The target is a shikimate kinase from the Asgard group.

Target sequence: MKNIALIGFMGTGKTVVGQALSSSINRPFVDTDLLIQKRAGKTIRQIFDSDGEQRFRDLESEVIEEVSGLDGYVISHGGGAVLRPENRWNIRKNSIVILLRASATTVFSRVSRSGERPLLTDRDRFDKICSLLRAREELYYKTMDLVIDTDSMTVLEVVEAIRRRLSL

Starting binder: MTEKEKKEAKKKFREMIKFIKKNGDDPDKIKEFLLDKLYLFVNREAVRLFASEVKKAPGISDAAREVAKDFIFILYELI

Structure prediction before any mutation:
């Protein structure tokens, strides 16, 4: 039984949607970012601060390879899970991959932990934020099997959209 | 990045750190300044270079350093 893998930028609700989907279809759930933190004994922010990005990415690849051996799980992947080619292969080999997509303004406001919509009044800043997201967006599209636009949806609506598309 | 590109990037990042040091009592001013410098972060290597310069720079207040670290983390989540 293939896994259901959720990918997308941080702040698109992958964990909350993944947990709700898991309960709704009665399948087990795992969050790779939580596994990374458990393995490191640190938060993701602490890993970045003390050990650096490269160490975090190495842990991420280890965890992704490990969870790629699961069957019938709902798996939430971190926002950067798609950066390395070997990770994209491991995610795709035994999963139906769902991209949870949000607008650039939503992603930025969520990642920065700001309720402010900085793009409403500054087109130059908006263009730069969109440019930053573009390379990673391309990797999400390379990895995904289908996409759900989440901006105007509740968690339950996203879960129902996933269930309809997968006939679950 | 080429060695020439790294050298030019480090020079610009050190100028940014001077601003951060000078404005250590005004986190919001630092945040707006860093947002105006988003164009400098063309890839993750540039982000890693900036993170390295921030980490080793003396004279940054704890509050200003946390603002810079928050910005660096945001960049890692986007790029």
């Amino acid at each position: 039984m293939k896994n259901i893998a959720l990918i997308g930028f941080m702040g698109t609700g992958k964990t909350v949607v993944g947990q709700a989907l898991s309960s709704s279809i009665n399948r087990p759930f795992v969050d790779t970012d939580l596994l990374i933190q458990k393995r490191a004994g640190k938060t993701i922010r602490q890993i970045f601060d003390s050990d650096g990005e490269q160490r975090f990415r190495d842990l991420e690849s280890e965890v992704i390879e490990e969870v790629s051996g699961l069957d019938g799980y709902v798996i939430s992947h971190g926002g950067g899970a798609v950066l390395r080619p070997e990770n994209r292969w491991n995610i795709r080999k035994n999963s139906i991959v769902i991209l949870l997509r949000a607008s650039a303004t939503t992603v930025f406001s969520r990642v920065s932990r700001s309720g402010e919509r900085p793009l409403l009044t500054d087109r130059d800043r908006f263009d730069k934020i969109c440019s930053l997201l573009r390379a990673r967006e391309e990797l999400y599209y390379k990895t995904m099997d289908l996409v759900i636009d989440t901006d105007s949806m509740t968690v339950l609506e996203v879960v129902e959209a996933i269930r309809r598309r997968l006939s679950l | 990045m080429t060695e020439k590109e790294k050298k030019e990037a480090k020079k610009k990042f050190r100028e940014m750190i001077k601003f951060i040091k000078k404005n250590g009592d005004d986190p919001d001013k630092i945040k707006e300044f860093l947002l105006d410098k988003l164009y400098l972060f063309v890839n993750r290597e540039a982000v890693r270079l900036f993170a390295s310069e921030v980490k080793k720079a003396p004279g940054i207040s704890d509050a200003a350093r946390e603002v810079a670290k928050d910005f660096i983390f945001i960049l890692y989540e986007l790029i």

Every structure and binding outcome described here is computed, not measured.

Round 1 makes the binder changes E66D/L78E, and the design badly underperforms the start in silico. In the starting design, E66 forms a salt bridge with target R45, and L78 rests against target F108, V111 and L133. The variant cannot be placed reliably. A charge in that hydrophobic patch is a plausible cause, but the shortened acid at 66 could also contribute.

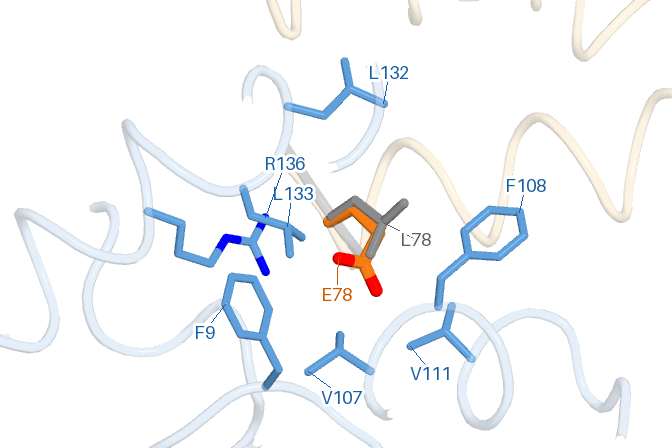
L78E, laid onto the earlier pose, near target F108, V111 and L133, with the old side chain gray, the new one orange and target residues blue. These views use one predicted model apiece and draw its polar contacts as dashes; the discussion ignores those that don't recur across predictions.

Round 2 tries Y39D alone, and computed binding goes up. The tyrosine in binder helix 2 only grazes target K128, while the aspartate sits against it. An acid beside a lysine is a likely reason for the gain. This becomes the running best.

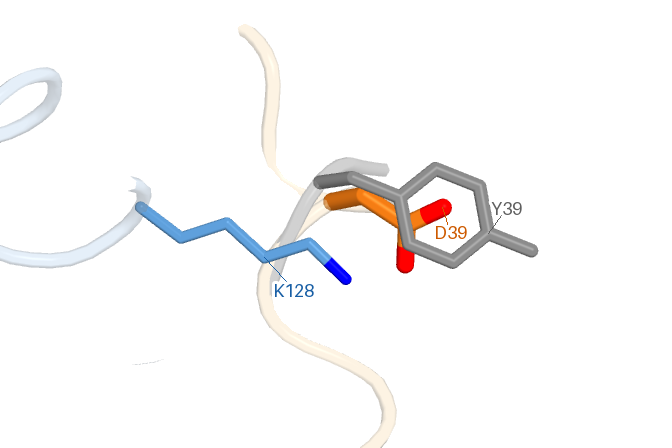
Y39D beside target K128.

In round 3, V42S/I74F comes out ahead in the prediction and is carried forward. Binder loop position 42 goes from no lasting contact to brushing target L132. In helix 4, I74 touches target V111 and S112, and the phenylalanine extends this to F108 and I129, although binder L78 loses F108. Fuller coverage of the hydrophobic surface is an appealing explanation, but the two changes are not tested separately.

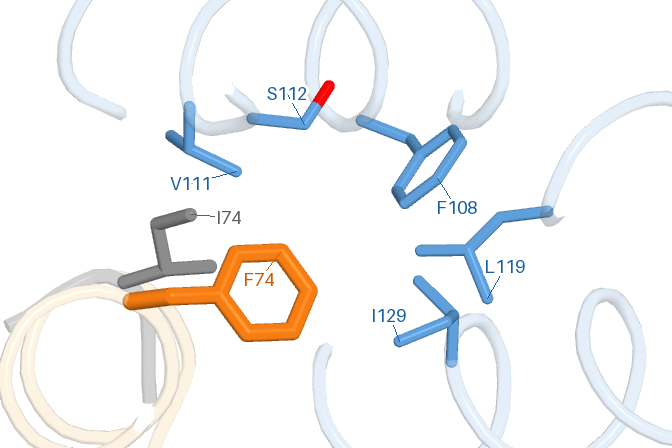
I74F among target F108, V111, S112 and I129.

With D36Y/V67D in round 4, computed binding drops sharply. Binder D36 forms a salt bridge with target R125, which the tyrosine hardly reaches, and binder E32 and L35 lose their hold on that arginine too. Removing an acid near target D122 evidently does not compensate. Position 67 makes no lasting target contact either way, though a charge there might disturb the binder's own fold.

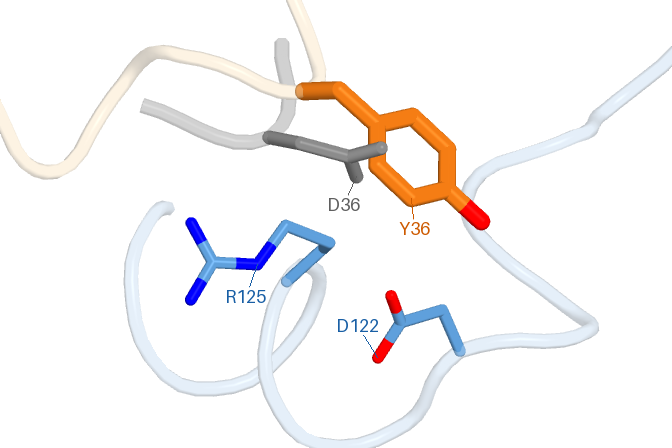
D36Y near target D122 and R125.

Round 5, R48I/F73I, is predicted to be very damaging. Binder R48 lies along target E53 and Q54, pairing with the glutamate, while binder F73 nestles against target I44, R45 and F48. The variant gives up both a charge and an aromatic ring, and no trustworthy binding mode emerges to show which matters more.

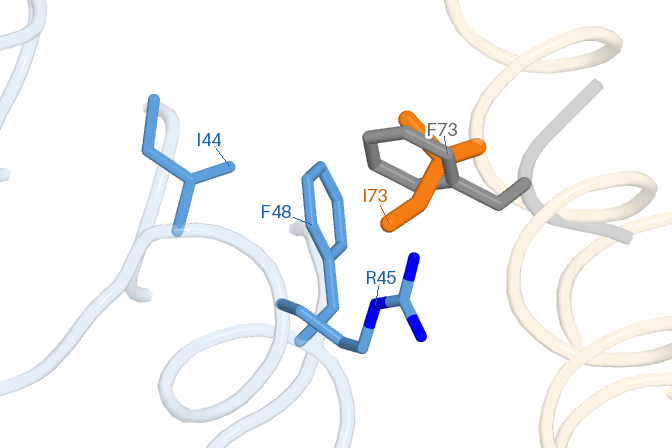
F73I by target I44, R45 and F48.

K69R/L78Y, in round 6, falls far behind the running best in the prediction. Either basic residue at 69 touches target D49. The tyrosine at 78, however, trades the leucine's contacts with target V111 and I129 for F9, M10 and V107, with a hydrogen bond to the M10 backbone. Binder F74 loses target F108 and binder D70 loses target R113, suggesting that the bulky ring shifts helix 4.

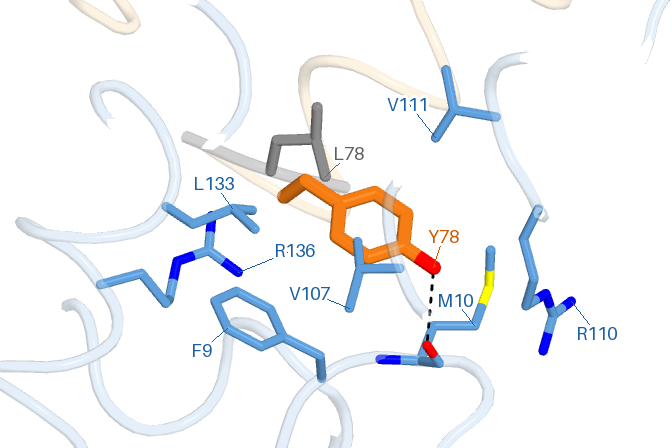
L78Y near target F9, M10, V107 and L133.

Round 7 brings E32K/Y76A, which underperforms heavily in silico. Binder E32 holds target R125 through a salt bridge and a backbone hydrogen bond, and binder Y76 covers target F48 and E53. The new complex is too uncertain to read, but a lysine would be expected to repel R125, and alanine cannot cover what the ring does.

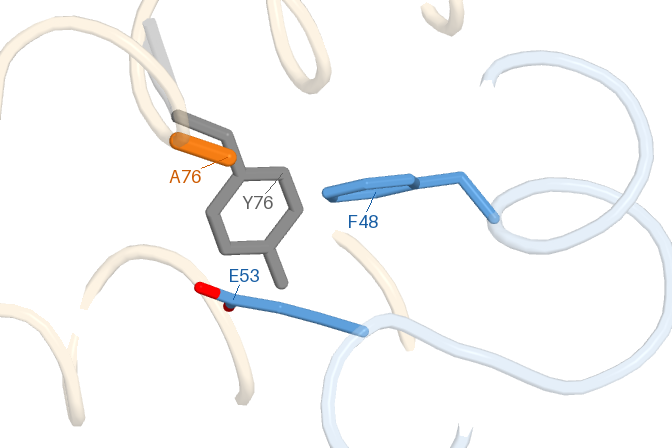
Y76A next to target F48 and E53.

For K31R/K69R in round 8, computed binding is about unchanged, so the running best stays. Binder R31 still touches target E116, though without the lysine's salt bridge, and R69 still touches target D49. Since K69R is tolerated here, L78Y looks like the main problem in round 6.

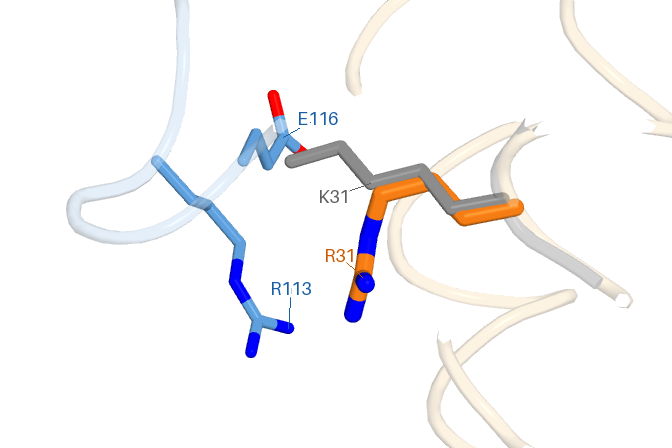
K31R near target R113 and E116.

Round 9 tests F74N/L78R, and computed binding goes far down. Of the target residues that binder F74 reaches (F108, V111, S112 and I129), asparagine keeps only V111. The arginine at 78 hydrogen-bonds to the target V107 backbone but leaves V111 and I129. Two polar side chains probably make poor partners for this greasy surface.

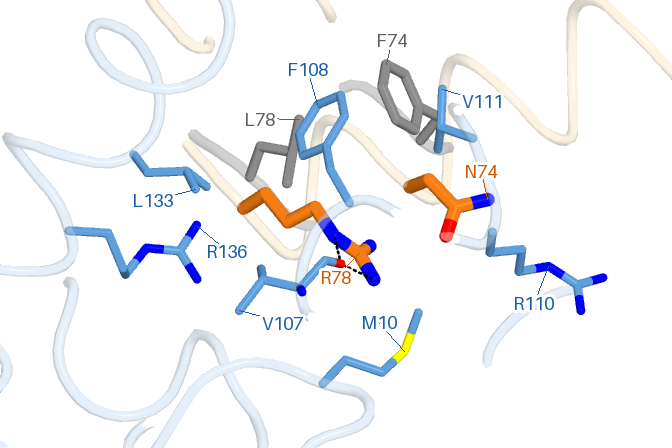
F74N/L78R by target V107, F108, V111 and L133.

In round 10, D70E/L78E comes out well behind in the prediction. Binder D70 bridges to target R45 and R113, whereas the longer glutamate only skims R45. E78 abandons target V111, I129 and L133 for F9, M10 and a salt bridge with R110. The new polar contacts apparently cannot make up for what is lost at these two positions.

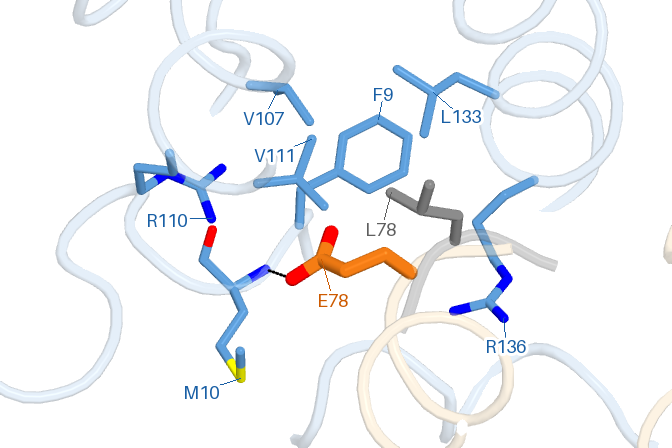
L78E near target F9, M10 and R110.

Round 11's Y76F/I79L is predicted to be tolerated, with no gain, and is not kept. Binder F76 retains the contacts with target F48 and E53 and the backbone hydrogen bond to R136, so the tyrosine hydroxyl seems dispensable. Leucine at the binder's C terminus meets target L132 just as isoleucine does. Binder D70 loses target R113 without an evident net cost.

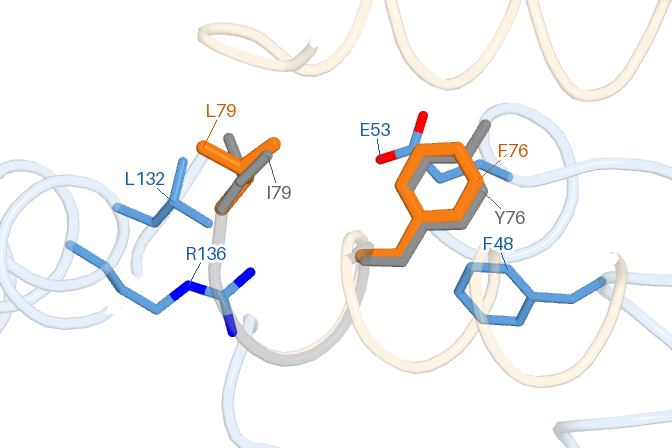
Y76F/I79L with target F48, E53, L132 and R136.

The round 12 pair, K31L/L38H, strongly underperforms in silico, leaving no dependable model of the complex. In the running best, binder K31 pairs with target E116, and L38 leans on target K128 and I129. Round 8 suggests that the salt bridge is expendable, which casts some suspicion on the more polar histidine, but neither change is isolated.

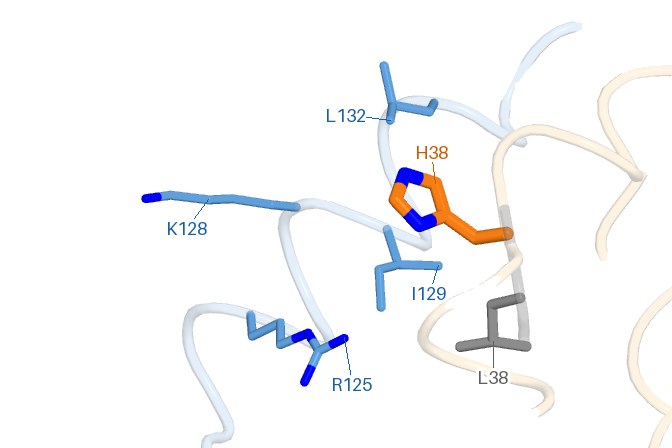
L38H by target K128 and I129.

Round 13 introduces E77Q/L78I, which outperforms the running best in silico and replaces it. Binder Q77 keeps the glutamate's contacts with target M10 and V111 and its backbone hydrogen bond to R136, while shedding the charge. I78 stays against target I129 and L133 and swaps V111 for L132. The gain could come from a neutral residue beside nonpolar neighbors, a better-fitting branched side chain, or both.

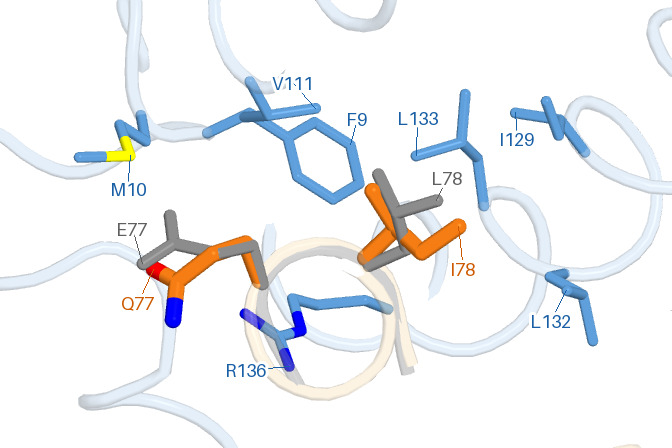
E77Q/L78I among target M10, V111, I129, L132 and L133.

In round 14, L35F/E66D comes out level in the prediction and is set aside. At binder position 35, phenylalanine keeps target L119, loses R125 and picks up F108 and E116. Binder D66 gives up the salt bridge with target R45. Unless the effects cancel, that bridge matters little, which points toward L78E as the trouble in round 1.

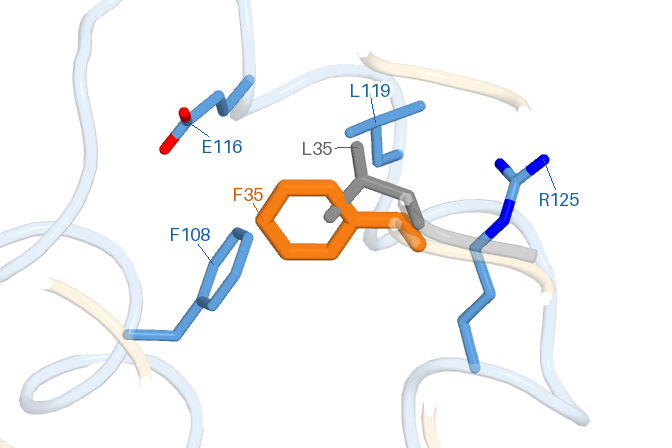
L35F among target F108, E116, L119 and R125.

Round 15 makes the single change R44K in binder helix 3, and computed binding goes down. Like the arginine, the lysine pairs with target E53, touches L83 and sits near the like-charged R57. Binder R48 no longer lies as closely against target E53, but the contacts otherwise do little to explain the loss.

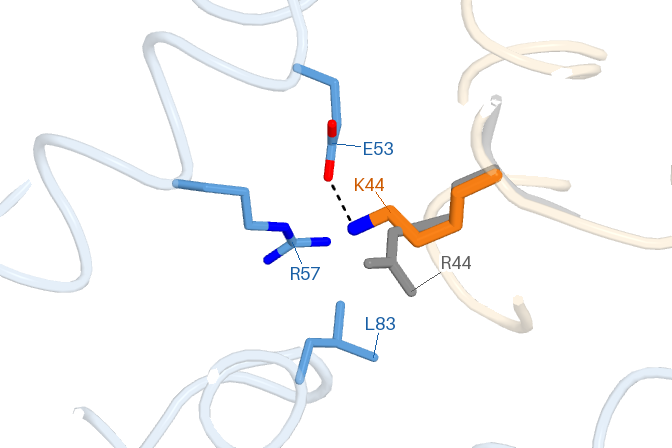
R44K near target E53, R57 and L83.

R48F/F73N, in round 16, is predicted to be severely damaging. As in round 5, the binder loses both the arginine that pairs with target E53 and the ring that meets target I44, R45 and F48, and again its placement is uncertain. Different replacements giving the same result suggest that at least one of the original residues is important.

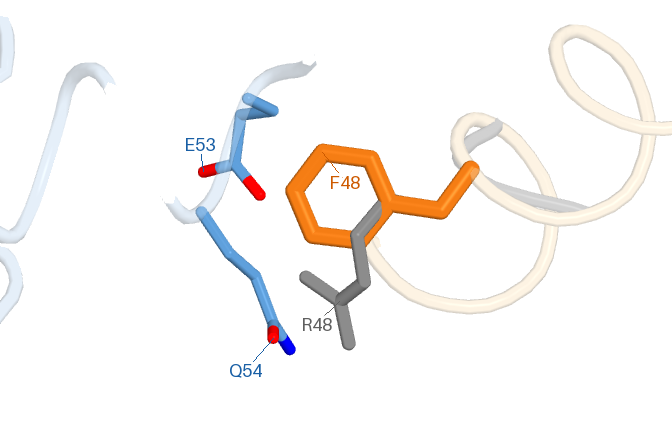
R48F, laid onto the earlier pose, beside target E53 and Q54.

Round 17 tries L35K/F73L, and the design trails far behind in the prediction. Binder K35 loses target L119 and puts a positive charge against R125. L73 keeps target R45 and F48 but no longer reaches I44, and binder D39 loses its salt bridge with target K128. Either change could account for the drop.

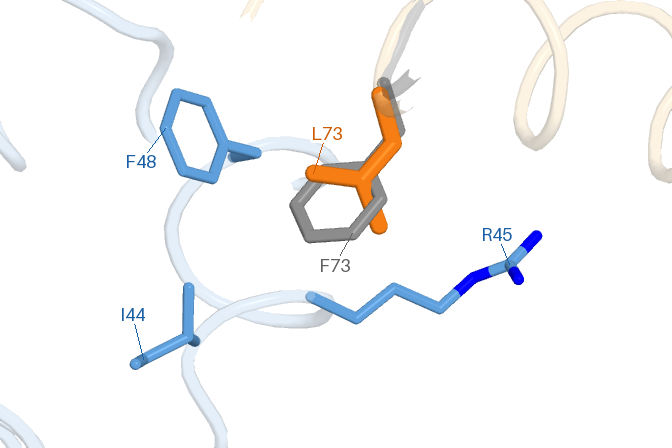
F73L by target I44, R45 and F48.

The best design overall is the one from round 13. It carries Y39D/V42S/I74F/E77Q/L78I and far outperforms the start in silico, with a confidently predicted interface.

Final binder: MTEKEKKEAKKKFREMIKFIKKNGDDPDKIKEFLLDKLDLFSNREAVRLFASEVKKAPGISDAAREVAKDFIFFLYQII

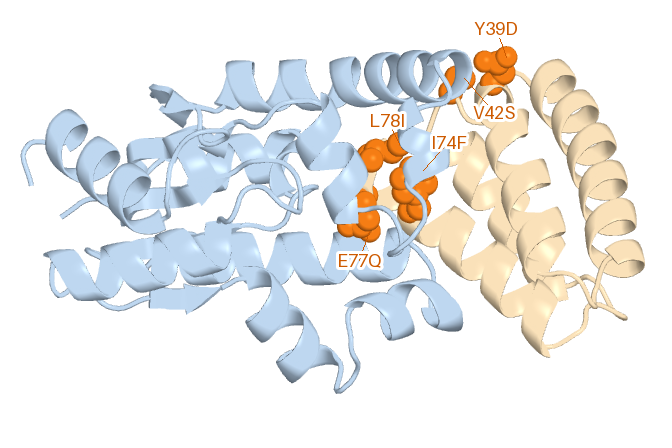
The final complex, with the target pale blue, the binder pale orange and side chains that differ from the start as orange spheres.

The predictions favor a binder whose helix 4 covers two hydrophobic areas of this target. Against target F108, V111, I129, L132 and L133, they favor phenylalanine at binder position 74 and a medium aliphatic residue at 78, with isoleucine or leucine at 79 and glutamine at 77 in the best combination. Around target I44 and F48, they favor phenylalanine at 73 and either tyrosine or phenylalanine at 76.

Complementary charges surround this core. Acids at binder 32, 36 and 39 meet target R125 and K128, with hydrophobic residues at 35 and 38 alongside. Binder D70 meets target R45 and R113, and arginines at binder 44 and 48 meet target E53. Positions 31, 66 and 69 appear to accept conservative swaps.

The predictions argue against charged or bulky residues at binder 78, even when they make new hydrogen bonds, and against lysine at 44. They also disfavor designs that remove the rings at 73, 74 or 76 or the acids facing target R125, although that evidence comes from paired changes.